Editing a nanobody against a bacterial cold-shock domain

Target, a bacterial cold-shock DNA-binding domain protein: MATGTIKWFNDAKGFGFITPDDESGDVFVHYSNIVGQSGRRTLLEGERVEYEAIEGPKGLQAMNVARAA

Starting binder, a nanobody (VHH): QVQLQESGGGLVQAGGSLRLSCAASGYTGVIDMMAWYRQAPGKEREFVAAIDDDGSTIYADSVKGRFTISRDNAKNTVYLQMNSLKPEDTAVYYCAAINDEDGEVDFYWGQGTQVTVSS

The site lay mainly on the target's strands, where Trp8, Phe15, Phe17, Phe28 and His30 formed an aromatic patch bordered by Lys7, Asn10, Lys13 and Lys58. The nanobody met it with all three complementarity-determining regions (CDRs) and part of its framework. Residues are numbered sequentially along each chain, with no antibody numbering scheme.

All structures and binding effects here were computed, so experiments might show something different. Each mutant was made from the best design so far, called the incumbent, and compared with it.

(1) M33S, in CDR1, was predicted to impair binding severely. The binder's Met33 had rested against the rings of target Trp8, Phe15 and Phe17, and with serine the complex could not be modelled reliably. A short, polar side chain probably left this hydrophobic surface uncovered. The starting design remained the incumbent.

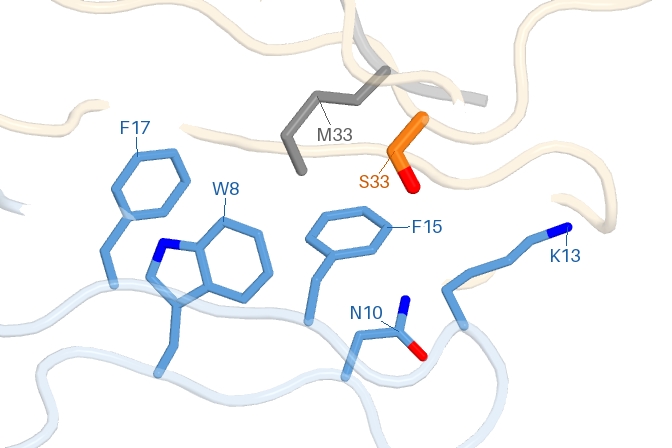
M33S is shown with the old side chain in gray, the new one in orange, and target Trp8, Asn10, Lys13, Phe15 and Phe17 in blue. Throughout, dashed lines are the polar contacts of just the one model drawn; the text follows the consensus of the predictions, so the two can differ.

(2) For D100E, in CDR3, the predicted effect was strongly negative, and the edit was dropped. The binder's Asp100 had formed a hydrogen bond with target His30, whereas the mutant had no dependable placement. Glutamate keeps the charge and adds a methylene group, which suggested that the reach of the carboxylate mattered.

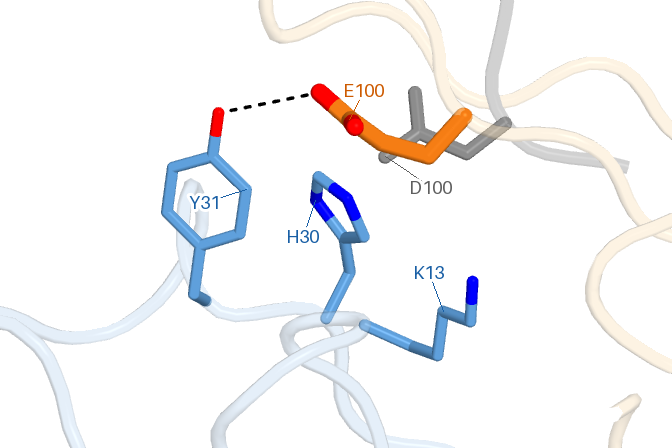
D100E is shown with target Lys13, His30 and Tyr31.

(3) M33W was expected to hurt binding greatly and was discarded. An indole might seem a natural partner for target Trp8, Phe15 and Phe17, yet no credible complex emerged. The large, rigid ring probably could not fit the space that the flexible methionine had occupied.

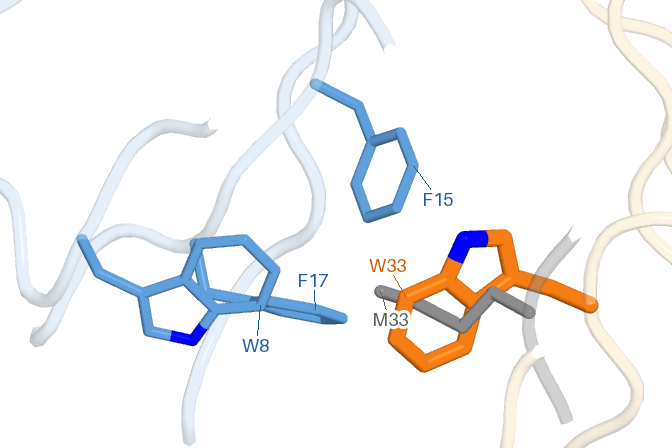
M33W is shown beside target Trp8, Phe15 and Phe17.

(4) With D53Y, in CDR2, the modelled interface deteriorated sharply. The binder's Asp53 had made a salt bridge with target Lys13, which a neutral tyrosine cannot reproduce. Lost charge pairing was a likely cause, although the mutant's position was too uncertain to rule out a problem of bulk. Aspartate was retained.

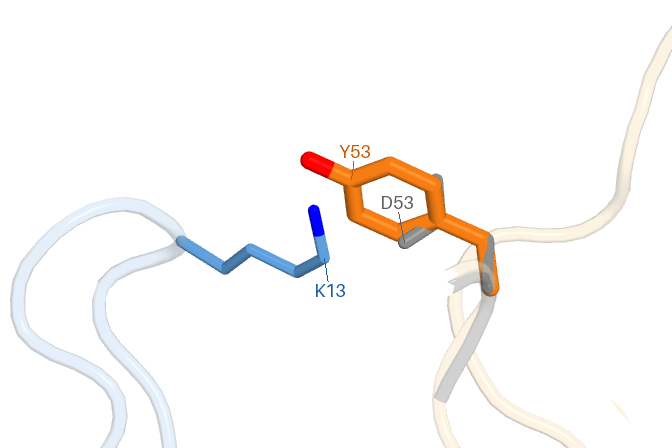
The D53Y mutant is laid onto the earlier design's pose, with target Lys13 drawn.

(5) S56K, also in CDR2, was predicted to be tolerated, with little net change. Serine and lysine alike only grazed target Trp8, which may explain why the added length and charge mattered so little. Elsewhere, binder Asp32 came against target Lys13, while binder Phe107 lost contact with target Gln61. The edit was not carried forward.

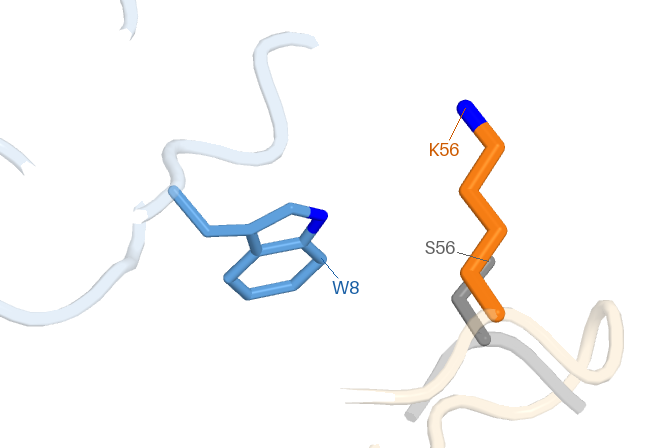
S56K is shown with target Trp8.

(6) The CDR2 edit D52F was predicted to be highly damaging and was rejected. The binder's Asp52 had been hydrogen-bonded to target Asn10. A phenyl ring cannot make that bond and needs much more room. Either change could have been responsible, and the prediction gave no trustworthy arrangement from which to tell.

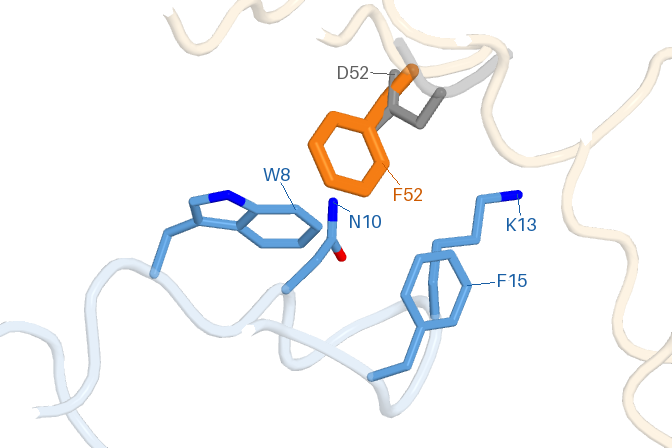
D52F is shown among target Trp8, Asn10, Lys13 and Phe15.

(7) I58G, in CDR2, had a negative predicted effect. The binder's Ile58 had lain against target Lys7, Trp8 and Phe17, and without its side chain the docking became uncertain. Glycine presumably gave up that nonpolar contact and may also have loosened the backbone. The incumbent was unchanged.

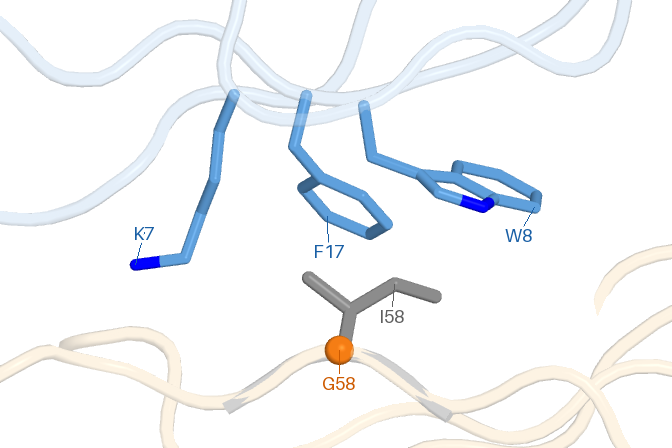
The I58G mutant is laid onto the earlier design's pose, beside target Lys7, Trp8 and Phe17.

(8) M33T caused a large deterioration in the modelled interface and was set aside. No reliable structure showed what replaced methionine's contacts with target Trp8, Phe15 and Phe17. Threonine has a methyl group more than serine, but it was probably still too short and polar for these rings.

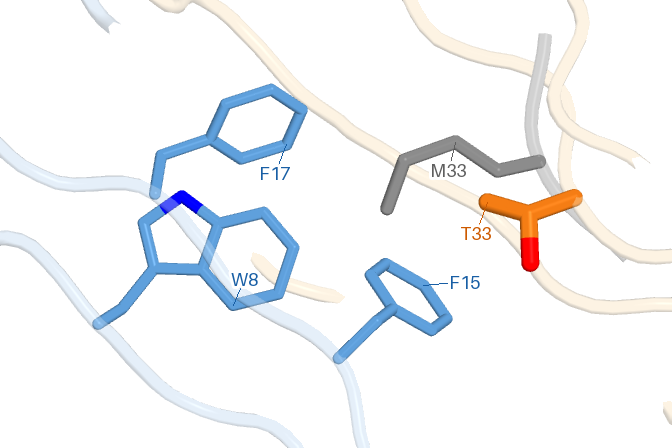
M33T is shown with target Trp8, Phe15 and Phe17.

(9) F107P, in CDR3, was predicted to impair binding greatly. The binder's Phe107 had leaned on target Phe28, Lys58 and Gln61, and the mutant could not be placed with any certainty. Proline both removes the broad aromatic surface and restricts the backbone, so packing and loop shape may each have suffered. Phenylalanine stayed.

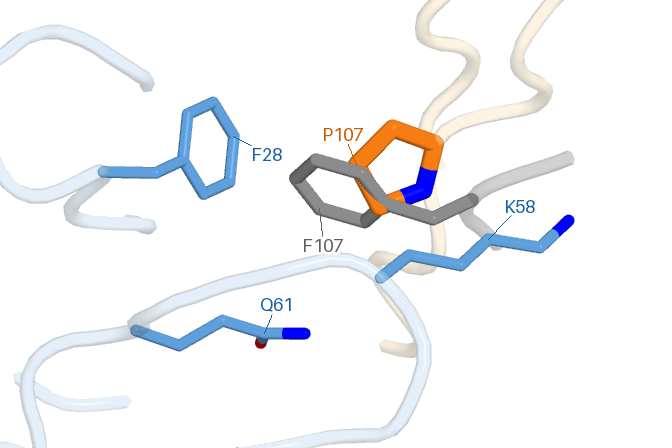
F107P is shown near target Phe28, Lys58 and Gln61.

(10) I58V was predicted to improve binding, and this mutant became the incumbent. Valine kept isoleucine's contacts with target Lys7, Trp8 and Phe17. Binder Met33 now also reached target Phe28 and binder Ser56 formed a hydrogen bond with target Trp8, although binder Phe107 parted from target Gln61. Trimming one carbon may have let the surfaces settle closer while preserving the branched, nonpolar contact that glycine had lacked.

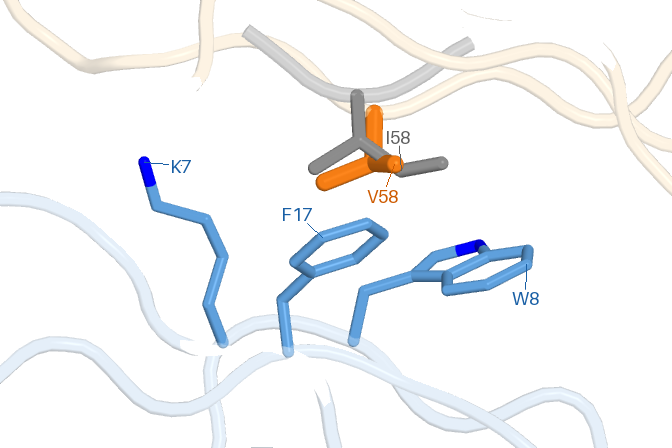
I58V is shown with target Lys7, Trp8 and Phe17.

(11) The predicted effect of V105T, in CDR3, was strongly negative. In the incumbent, binder Val105 touched target Phe28 and His30, and its backbone made a hydrogen bond with target Lys58. The mutant gave no well-defined complex and was not kept. Because threonine is nearly the same shape as valine, the likely fault was a hydroxyl where the rings favored a nonpolar group.

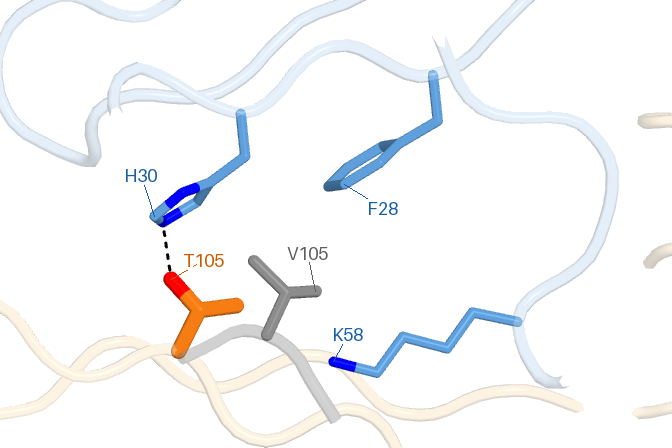
V105T is shown beside target Phe28, His30 and Lys58.

(12) D100L was expected to hurt binding severely and was discarded. Leucine branches at the same point as aspartate but cannot supply its hydrogen bond to target His30, and the binding mode became doubtful. This suggested that the position needed polar chemistry as well as a suitable shape.

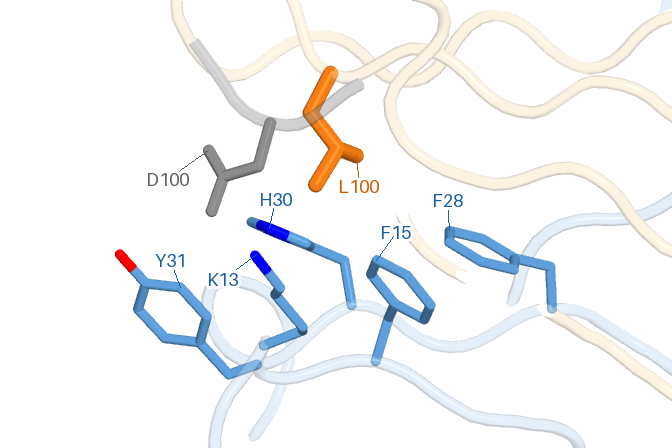
D100L is shown among target Lys13, Phe15, Phe28, His30 and Tyr31.

(13) D32L, in CDR1, was predicted to be very damaging. The incumbent's Asp32 sat against target Lys13 and Phe15 and formed a salt bridge with that lysine. Leucine could in principle have suited the phenyl ring, but no convincing complex was obtained. The charge pair was probably the more valuable interaction, and aspartate was kept.

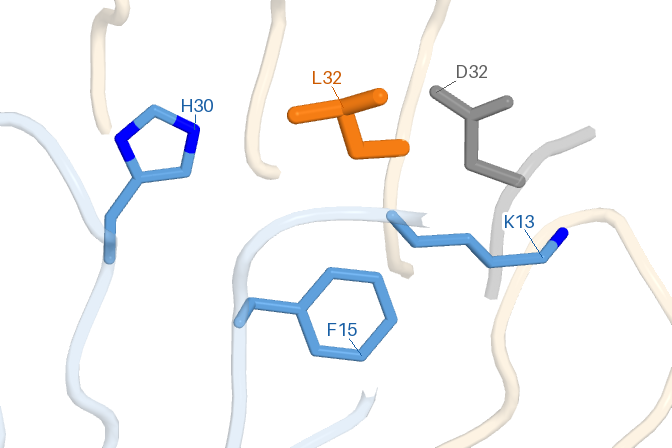
D32L is shown with target Lys13, Phe15 and His30.

(14) With D100Y, the modelled interface deteriorated greatly, and the incumbent stood. Tyrosine can form hydrogen bonds, but its hydroxyl lies far beyond the place where aspartate had met target His30, and the mutant's placement was unreliable. Together with glutamate and leucine, this result pointed to a need for a short, polar and perhaps acidic side chain.

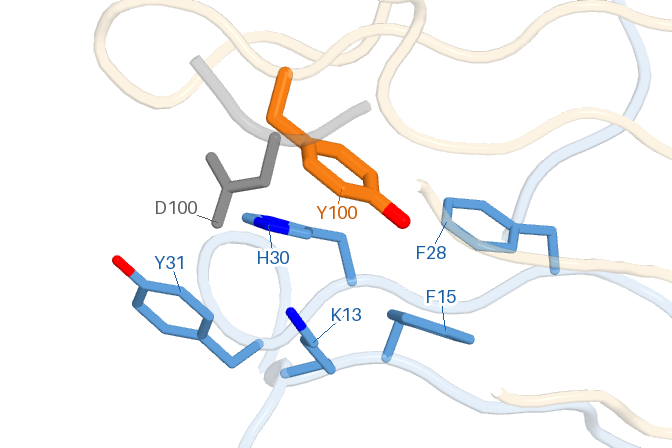
D100Y is shown with target Lys13, Phe15, Phe28, His30 and Tyr31.

(15) M33L was predicted to be advantageous and joined I58V in the incumbent. Leucine touched target Trp8, Phe15, Phe17 and Phe28 just as methionine had, so the contacts alone did not explain the gain. It may have filled a similar hydrophobic volume with less flexibility to lose on binding, while avoiding the polarity of serine and threonine and the bulk of tryptophan.

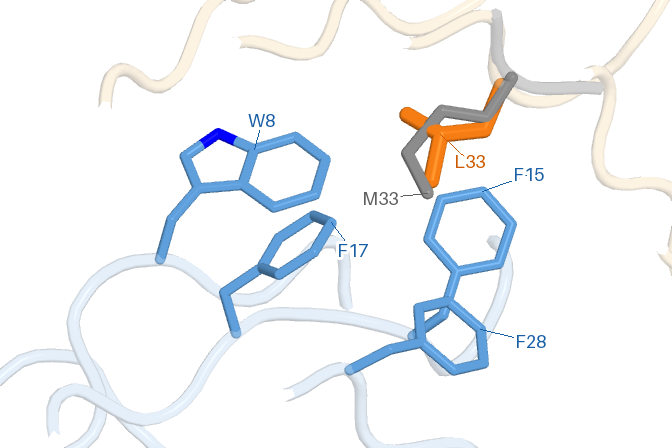
M33L is shown among target Trp8, Phe15, Phe17 and Phe28.

(16) For T57A, in CDR2, the predicted effect was about neutral, and the edit was not adopted. Neither threonine nor alanine did more than brush target Trp8, consistent with a peripheral position. A salt bridge appeared between binder Asp106 and target Lys58, without an evident net benefit.

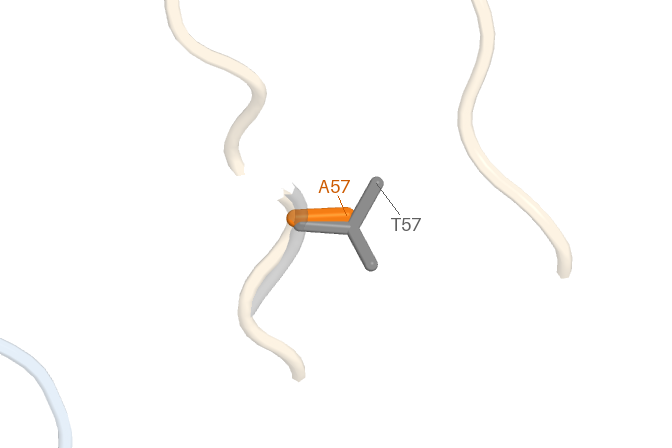
T57A is shown with no target residue close enough to be drawn.

(17) V105A was expected to help binding and was added to the incumbent. Alanine still met target Phe28 and His30, although the backbone hydrogen bond to target Lys58 was lost. Binder Asp100 gained a hydrogen bond with target Tyr31, and binder Asp106 gained a salt bridge with target Lys58. The smaller side chain, nonpolar unlike threonine, may have let CDR3 shift toward these partners.

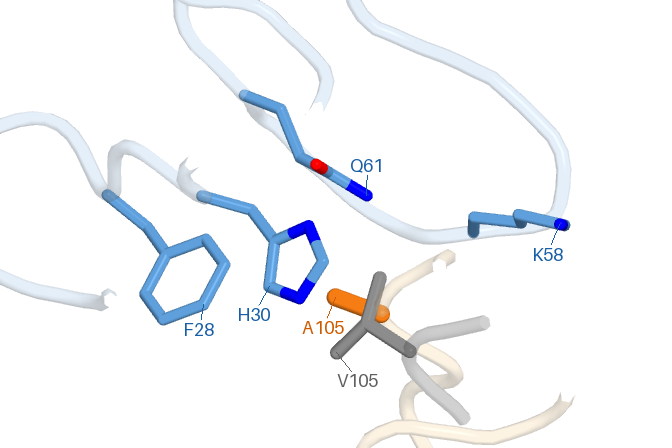
V105A is shown beside target Phe28, His30, Lys58 and Gln61.

(18) V58P was predicted to impair binding, so valine was retained. Proline stayed against target Trp8 and Phe17 but no longer touched target Lys7. Farther away, binder Leu33 lost contact with target Phe28, and binder Asp100 lost its hydrogen bonds to target His30 and Tyr31. Proline's backbone constraint may have altered how the whole nanobody sat on the site.

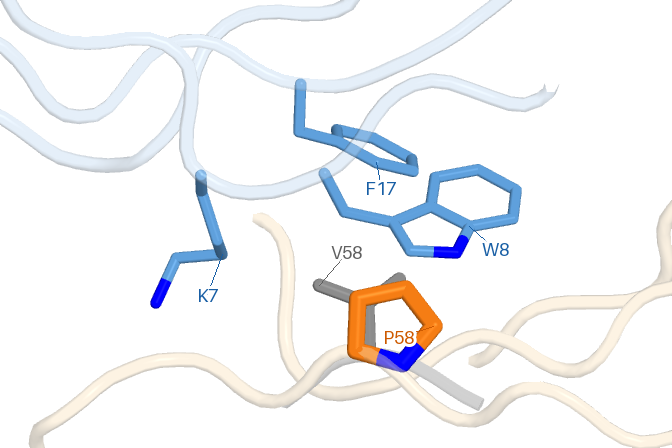
V58P is shown with target Lys7, Trp8 and Phe17.

The best design overall carried M33L, I58V and V105A, and its predicted binding was far better than that of the starting nanobody. Its interface was modelled with confidence.

Final design: QVQLQESGGGLVQAGGSLRLSCAASGYTGVIDLMAWYRQAPGKEREFVAAIDDDGSTVYADSVKGRFTISRDNAKNTVYLQMNSLKPEDTAVYYCAAINDEDGEADFYWGQGTQVTVSS

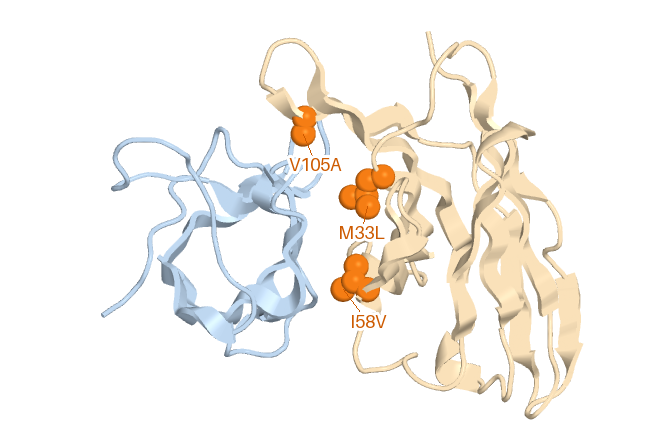
The whole final complex is shown with the target in pale blue, the binder in pale orange, and the side chains that differ from the start as orange spheres.

Against this target, the predictions favored closely sized nonpolar side chains over the aromatic patch. Leucine was the best residue tried at binder position 33, against target Trp8, Phe15, Phe17 and Phe28. Valine was preferred at binder position 58, against target Lys7, Trp8 and Phe17, and alanine at 105, against target Phe28 and His30. The binder's Phe107 added aromatic contact with target Phe28. Binder Phe47, Ala50 and Ile98 also covered the patch, but their importance was not tested.

Around the patch, the predictions favored keeping the binder's short acidic residues: Asp32 and Asp53 for target Lys13, Asp52 for target Asn10, and Asp100 for target His30 and Tyr31. In the final model, binder Asp61 also paired with target Lys7, and binder Glu104 and Asp106 with target Lys58, though none of these was edited. The edits tried at binder positions 56 and 57 made little difference.

The predictions disfavored hydrophobic or aromatic replacements for the tested aspartates, and even a lengthening of binder Asp100 to glutamate. They also argued against small polar or very large residues at binder position 33, glycine or proline at 58, threonine at 105 and proline at 107. The predicted gains came from modest changes in nonpolar size and shape that left the surrounding polar residues in place.